# Minibinder design against a bacterial MmcQ/YjbR family DNA-binding protein

Target sequence: MELTRLRSFLLTLPGAQEDTPFGPEILVYRIAGKMFALLDWQAEPLRLNLKCEPELALLLRELHPEVKPGWHMNKQHWNTVTFSDGLADDLWQGWVHHSYERVVAGLPKAKRPQAPQQ

Starting binder: SEERRRKRRALLRVLERWDKESVEYALNAGGGDLRKVIRALMRQAGLSAEEDFRIALRTFERVARRRLAE

Here is the predicted structure of the unmutated complex.
């Protein structure tokens, strides 16, 4: 996985912002100030922390060797994905969308990137 | 100096905006990695003094207690 490609995908999500609250070595991705992804961009292979529904998080860890309990995160709610060769794009892209959508679902409706129409 | 006070205020605002998940990340990283994070944030703010490090660490501890109580 190439760093520029992964960063670009994360930033295409509506309202996504990147910052470095912990210094330059960790890129944090937020929607309305809440973390949905945390990228260890100096890791080889790249590692990405993603939020996940707790039961699904356990299932993904059982099904995918690339998925481990969240590094430096609450392990009930977070996984770490290692971008080894052969990890299918539709898998990790789906896991990113799942994380983003869970965080959005926890926001007050007024803070969601697609505010309700009248 | 006023410049140093302005830089310190900027650093402390970064820490004060940390949410619970950011606090948990820093605590899970451990003491050595926490100090590295604070030092990196100080460098980005243009600070290097040990007094500012101690103030930042105390601010983190205060923020952490507040966020973990939520």
């Amino acid at each position: 996985m190439e760093l520029t490609r992964l960063r670009s995908f994360l930033l295409t999500l509506p309202g996504a912002q990147e910052d470095t609250p912990f210094g330059p070595e960790i890129l944090v991705y937020r929607i309305a100030g809440k973390m949905f992804a945390l990228l260890d961009w100096q890791a080889e292979p790249l590692r990405l922390n993603l939020k996940c529904e707790p039961e699904l998080a356990l299932l993904l860890r059982e099904l995918h060797p690339e998925v481990k309990p969240g590094w430096h995160m609450n392990k009930q709610h977070w996984n770490t994905v290692t971008f080894s060769d052969g990890l299918a794009d539709d898998l990790w892209q789906g896991w990113v969308h799942h994380s983003y959508e869970r965080v959005v679902a926890g926001l007050p409706k007024a803070k969601r990137p697609q505010a309700p129409q009248q | 100096s006023e410049e140093r006070r302005r830089k310190r205020r900027a650093l402390l605002r970064v820490l004060e905006r940390w949410d619970k998940e950011s606090v948990e990340y820093a605590l899970n990283a451990g003491g050595g990695d926490l100090r590295k994070v604070i030092r990196a944030l100080m460098r980005q703010a243009g600070l290097s003094a040990e007094e500012d490090f101690r103030i930042a660490l105390r601010t983190f501890e205060r923020v952490a207690r507040r966020r973990l109580a939520e």

All structures and effects on binding described here are computed predictions, not measurements.

## 1. V14M

The predicted effect of V14M is neutral, so the starting design remains the current lead. Val14, in the binder's first helix, has no stable contact with the target. The longer methionine only grazes target Pro21. Elsewhere, binder Asp19 gains contacts with target Lys34 and the Met35 backbone, and binder Glu21 with target Met73, without a net benefit.

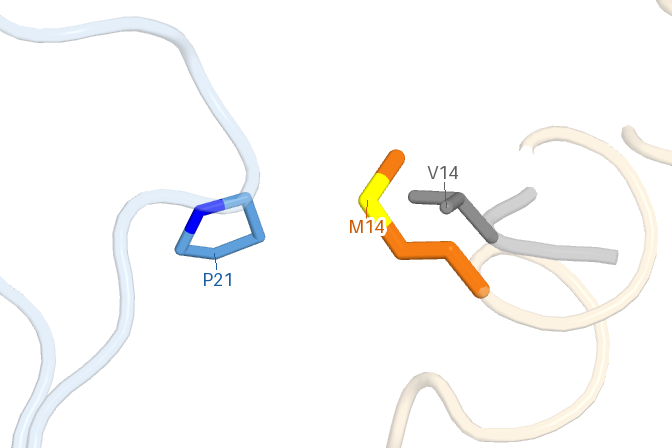
V14M beside target Pro21, with the old side chain in gray, the new one in orange and the target in blue. These views use one predicted model apiece and draw its polar contacts as dashes; a bond that most other predictions lack is treated as absent in the text.

## 2. E24Y+Y25I+A40L+L41F

E24Y+Y25I+A40L+L41F has a negative predicted effect. In the current lead, binder Tyr25 on helix 2 lies against target Phe22, Leu38, His72 and Met73, while the other three positions make little or no contact. The variant cannot be placed reliably on the target. Losing the ring at binder position 25 is a plausible cause, though three larger side chains arrive at the same time.

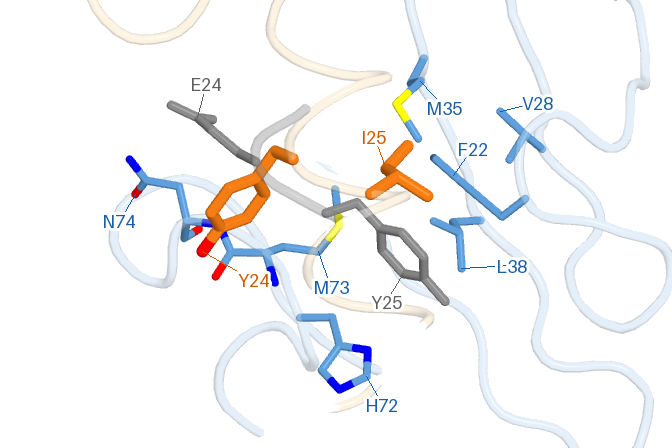
Y25I and E24Y laid onto the earlier design's pose, near target Phe22, Leu38, His72 and Met73.

## 3. D19T+S22A+N28S

For D19T+S22A+N28S, the prediction is negative. Before mutation, binder Asp19 forms a salt bridge with target Arg30, and binder Ser22 and Asn28 rest against target Phe22 and His72, respectively. The variant's binding mode is uncertain. Removing a charge while shortening two contacting side chains may leave too little to hold it in place.

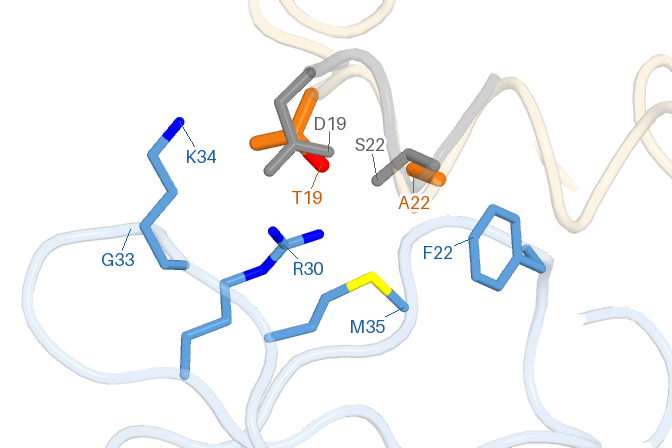
S22A and D19T overlaid on the earlier pose, with target Phe22, Arg30, Lys34 and Met35.

## 4. E21Q+E24D+Y25Q+D33H

Combining E21Q+E24D+Y25Q+D33H gives a negative predicted effect, and no dependable complex emerges. Binder Glu21 loses the charge that pairs with target Lys51, and binder Tyr25 becomes a polar amide facing a largely hydrophobic patch. Either could matter more than the mutations at binder Glu24 and Asp33, which only brush target His72 in the current lead.

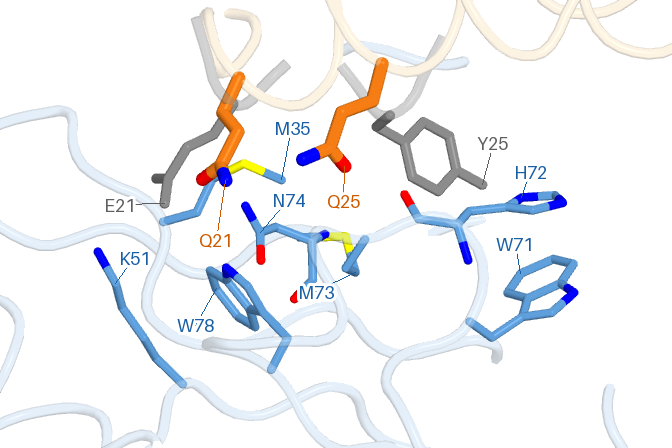
Y25Q and E21Q superimposed on the earlier pose, among target Lys51, His72, Met73 and Trp78.

## 5. W18Y+E21D+S22E+Y25F

The predicted effect of W18Y+E21D+S22E+Y25F is positive, and this variant becomes the current lead. In the binder's loop, Tyr18 keeps the tryptophan's contacts with target Pro21 and Phe22 and adds a hydrogen bond to the Pro21 backbone. Binder Asp21 retains the salt bridge to target Lys51 and now both touches and hydrogen-bonds to target Trp78.

Binder Glu22 reaches further than serine, lying along target Phe22, Val28 and Met35 and pairing its charge with Arg30. Binder Phe25 keeps the tyrosine's partners and adds target Trp71. The set appears to supply polar anchors around a hydrophobic center, but no single mutation can be credited.

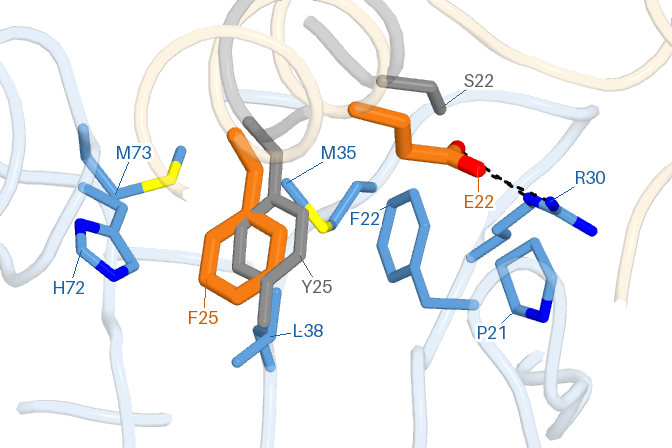
Y25F and S22E with target Phe22, Arg30, Met35, Leu38, His72 and Met73.

## 6. E22Y+E24H+N28M

E22Y+E24H+N28M is predicted to have a strongly negative effect. Tyrosine cannot replace the salt bridge from binder Glu22 to target Arg30, and a methionine side chain cannot reproduce the hydrogen bond from binder Asn28 to the target's His72 backbone. Binder Glu24, which touches target Asn74, also changes. These are only possible causes, since the variant's placement is unreliable.

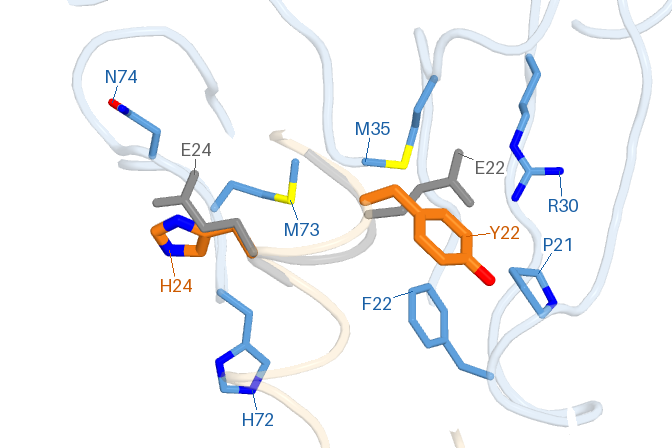
E22Y and E24H near target Phe22, Arg30, His72 and Asn74.

## 7. F25L+V37R+R43Q

With F25L+V37R+R43Q, the computed effect is strongly negative, and the new contacts are unresolved. Leucine may be too small to span the target patch that binder Phe25 covers. On helix 3, arginine introduces a charge where binder Val37 meets the ring of target Phe22. Binder Arg43 has no lasting target contact to lose.

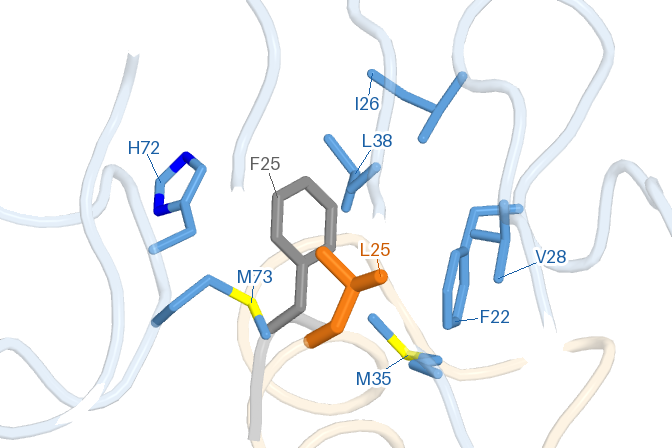
F25L surrounded by target Phe22, Ile26, Leu38, His72 and Met73.

## 8. E22W+E24Q+F25E+N28L

The prediction for E22W+E24Q+F25E+N28L is strongly negative. On the binder, a bulky ring replaces the acid facing target Arg30, while an acid replaces the ring facing target Leu38 and Met73. Leucine also removes the amide that bonds to target His72. This mismatched chemistry could explain why no well-defined complex is found.

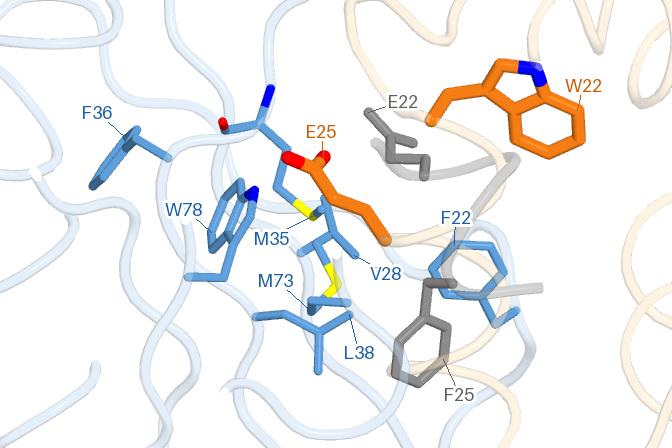
F25E and E22W laid onto the earlier pose, with target Phe22, Met35, Leu38 and Met73.

## 9. A29K

On its own, A29K has a negative predicted effect. Binder Ala29 hardly reaches target His72, whereas lysine lies against both Trp71 and His72 of that loop. The added contact does not explain the result, and the current lead keeps its alanine.

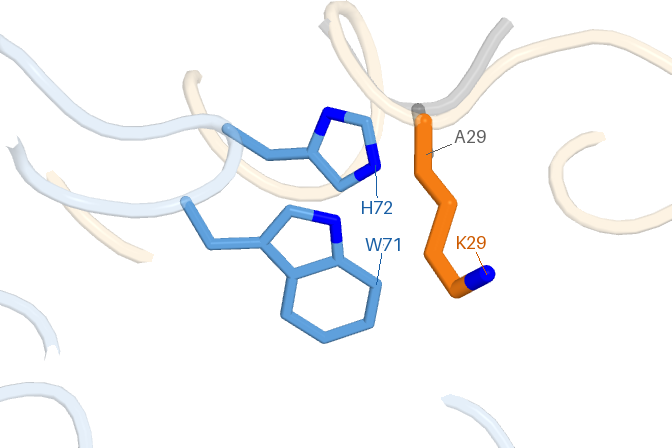
A29K next to target Trp71 and His72.

## 10. E22Q

The single mutation E22Q comes out negative in the prediction. Binder Gln22 still touches target Phe22 and Met35 but loses the Val28 contact and the salt bridge to Arg30. Glutamine is nearly the same size as glutamate, so the comparison suggests that the negative charge itself is valuable here.

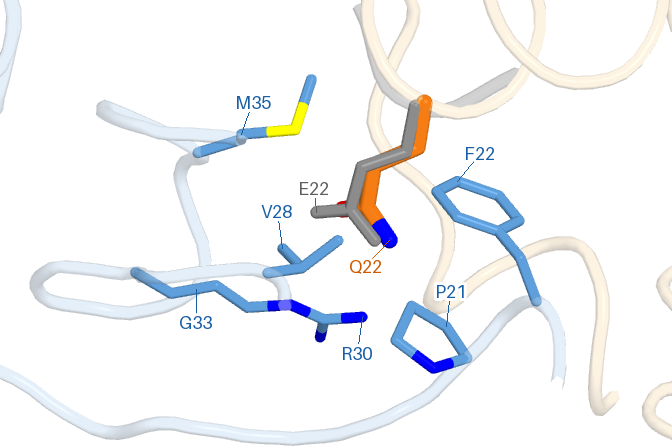
E22Q facing target Phe22, Val28, Arg30 and Met35.

## 11. E22W+F25K+R43V+Q44H

E22W+F25K+R43V+Q44H produces a strongly negative predicted effect, with no trustworthy binding mode. The binder gives up the acid that pairs with target Arg30 and puts a charged lysine at the hydrophobic site of its Phe25. Replacing binder Gln44 may also disturb a hydrogen bond to the target's Pro21 backbone. The individual costs cannot be separated.

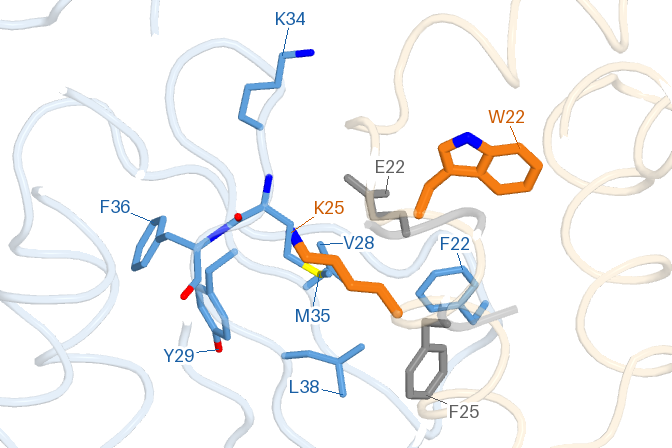
F25K and E22W overlaid on the earlier pose, near target Phe22, Val28, Met35 and Leu38.

## 12. V14M

Made in the current lead, V14M has a strongly positive predicted effect and is carried forward. Where valine makes no stable contact, binder Met14 now settles against target Pro21, a good nonpolar match for its flexible side chain. Binder Ala29 regains contact with target His72, while binder Glu22, Glu24 and Val37 lose their packing against target Val28, Asn74 and Phe22, respectively.

The same mutation is neutral in variant 1, where methionine only skims the proline. The two backgrounds differ by the mutations of variant 5, which presumably seat the binder so that Met14 can reach it.

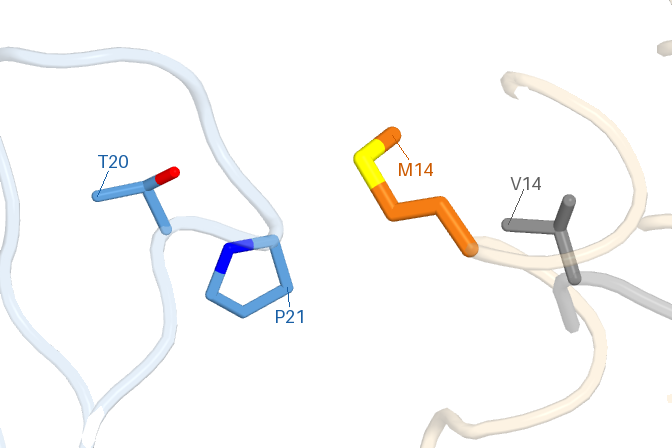
V14M alongside target Thr20 and Pro21.

## 13. D19T+E22Q+A29K

The computed effect of D19T+E22Q+A29K is strongly negative. Binder Asp19 touches target Lys34 and hydrogen-bonds to the Met35 backbone, whereas threonine makes only glancing contact with target Gly33 and Lys34. Binder Gln22 reduces the salt bridge with target Arg30 to a hydrogen bond and loses target Met35. Binder Arg17 also loses its salt bridge to the target's own Asp19. Binder Lys29 keeps the alanine's contact with target His72, so the weakened polar network is a plausible cause.

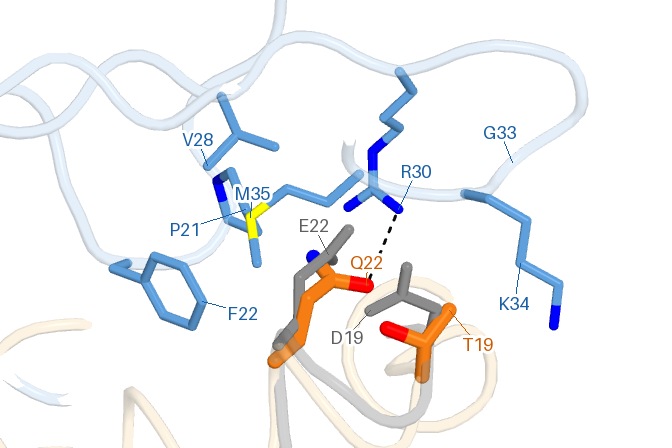
E22Q and D19T with target Phe22, Arg30, Gly33, Lys34 and Met35.

## 14. R13E+A29K+L34P

R13E+A29K+L34P gives a positive predicted effect and becomes the current lead. Binder positions 13 and 34 have no persistent target contact before or after, and Lys29 touches target His72 as alanine does. The contact changes lie elsewhere: binder Phe25, Val37 and Leu41 gain packing against target Ile26, Phe22 and Pro21, respectively, while binder Arg17 and Asp19 lose polar contacts.

Proline near the start of helix 3 might adjust how the binder sits, but no variant isolates it. A29K alone is negative in variant 9, so its presence here does not show that lysine helps.

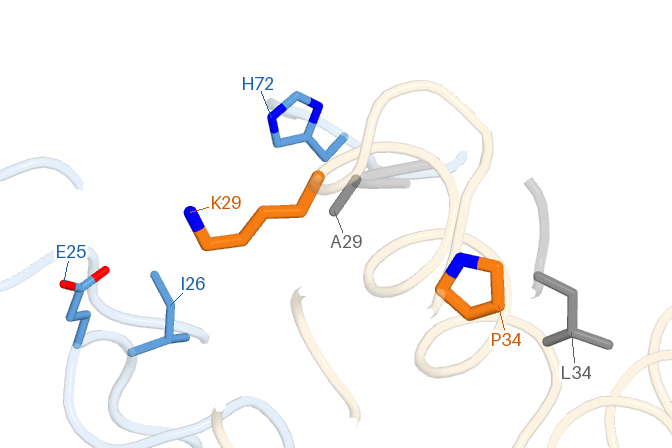
A29K and L34P shown with target Glu25, Ile26 and His72.

## 15. D19N+D21P+E22R+F25N

For D19N+D21P+E22R+F25N, the predicted effect is strongly negative, and the bound arrangement is uncertain. Proline cannot make the hydrogen bond from binder Asp21 to target Trp78. Binder Arg22 would face the like charge of target Arg30, and binder Asn25 is small and polar for a site that has held a ring. Any of these could outweigh the change at binder Asp19, which now scarcely meets target Lys34.

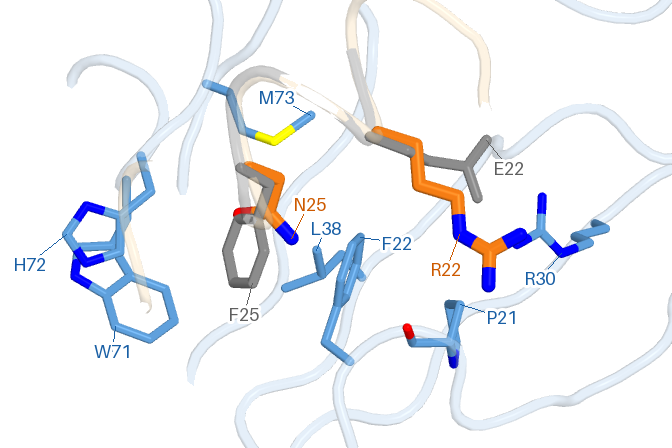
E22R and F25N superimposed on the earlier pose, among target Phe22, Arg30, Leu38 and Trp71.

## 16. F25N+N28H+K29H+L41Y

F25N+N28H+K29H+L41Y is strongly negative in the prediction. It removes the binder's Phe25 ring, alters two more residues touching target His72, and enlarges binder Leu41 beside target Pro21 and Phe22. No reliable placement results. Loss of the ring is a likely contributor, although position 25 is never mutated alone.

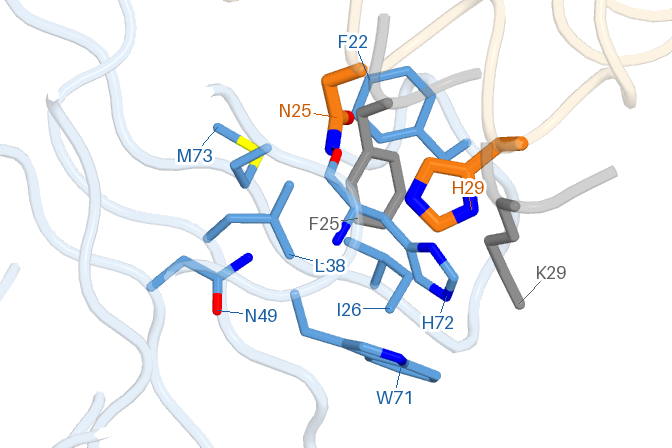
F25N and K29H near target Phe22, Ile26, Leu38, Trp71 and His72.

## 17. E22N+E24D+L41F

Introducing E22N+E24D+L41F has a strongly negative computed effect. The shorter, neutral Asn22 of the binder loses target Met35 and offers target Arg30 a hydrogen bond in place of a salt bridge. Binder Phe41 keeps target Phe22 but loses Pro21, while binder position 24 stays peripheral. Binder Val37 also loses its packing on target Phe22, and binder Gln44 its hydrogen bonds to target Thr20. Restored contacts at binder Arg17 and Asp19 apparently do not compensate.

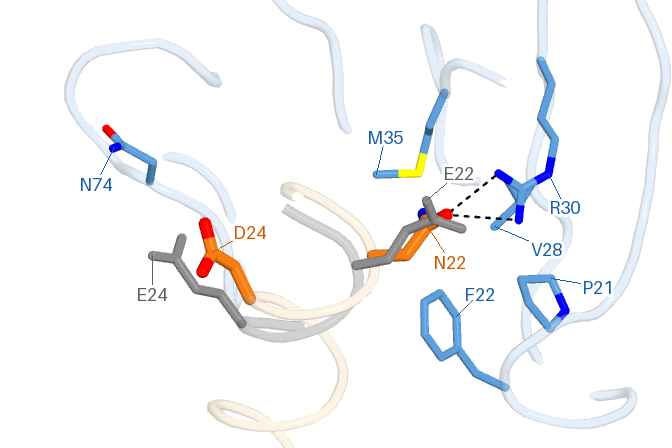
E22N and E24D with target Phe22, Arg30, Met35 and Asn74.

## 18. E22Q+F25W+V37E

The predicted effect of E22Q+F25W+V37E is strongly negative. Binder Trp25 keeps all of the phenylalanine's partners and adds a hydrogen bond to the target's Trp71 backbone, so the larger ring seems to fit. However, binder Gln22 trades the salt bridge to target Arg30 for a hydrogen bond, and binder Glu37 only grazes target Phe22. Binder Ala26 and Leu41 lose packing against target Phe22 and Pro21, respectively. These losses may explain the result, leaving the value of tryptophan itself unknown.

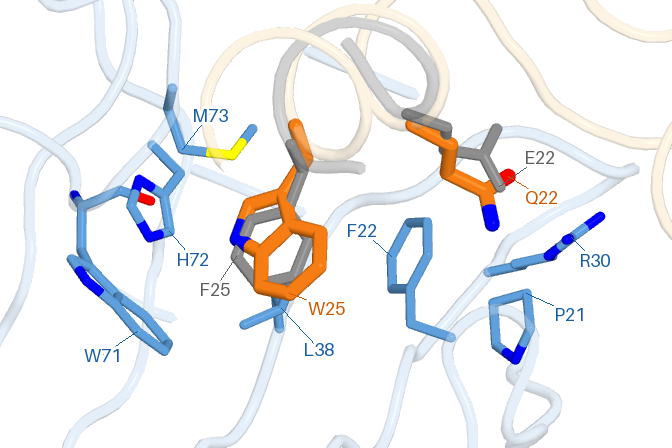
F25W and E22Q among target Phe22, Arg30, Leu38, Trp71 and Met73.

## Final design

The best design overall is variant 14, whose predicted binding is far better than that of the starting design. It carries R13E+V14M+W18Y+E21D+S22E+Y25F+A29K+L34P, accumulated from variants 5, 12 and 14.

Final binder: SEERRRKRRALLEMLERYDKDEVEFALNKGGGDPRKVIRALMRQAGLSAEEDFRIALRTFERVARRRLAE

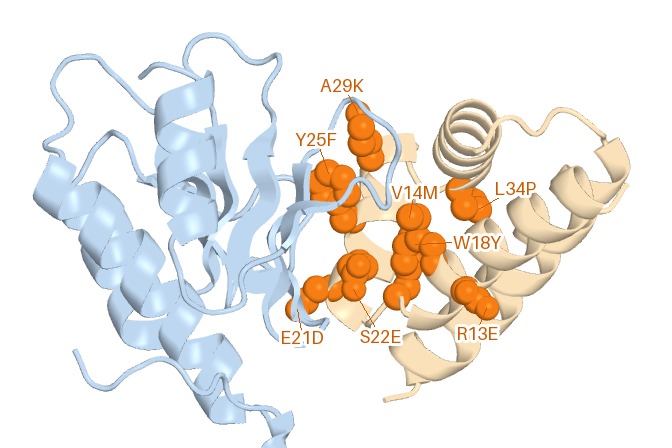
The whole final complex, with the target in pale blue, the binder in pale orange and side chains that differ from the start as orange spheres.

## What this target wants from a binder

The predictions favor an interface centered on binder helix 2, with an aromatic ring at position 25 and glutamate at 22. Binder Phe25 covers target Phe22, Ile26, Leu38, Trp71, His72 and Met73. Binder Glu22 has the length to lie along target Phe22 and Met35 and the charge to pair with Arg30, a preference supported by a single mutation.

Around the target's Pro21 and Phe22, the favored binder presents hydrophobic side chains: Met14, Tyr18, Ala26, Val37 and Leu41. Of these, only Met14 is tested alone, and its benefit depends on the rest of the interface. Hydrogen-bonding groups line the edges, with binder Tyr18, Asp21, Asn28 and Gln44 reaching the target's Pro21 backbone, Trp78, His72 backbone and Thr20, respectively.

The predictions argue against neutral or positively charged replacements for binder Glu22. On the weaker evidence of combined mutations, they also disfavor nonaromatic residues at binder position 25, charges at 37 and aromatic rings at 41.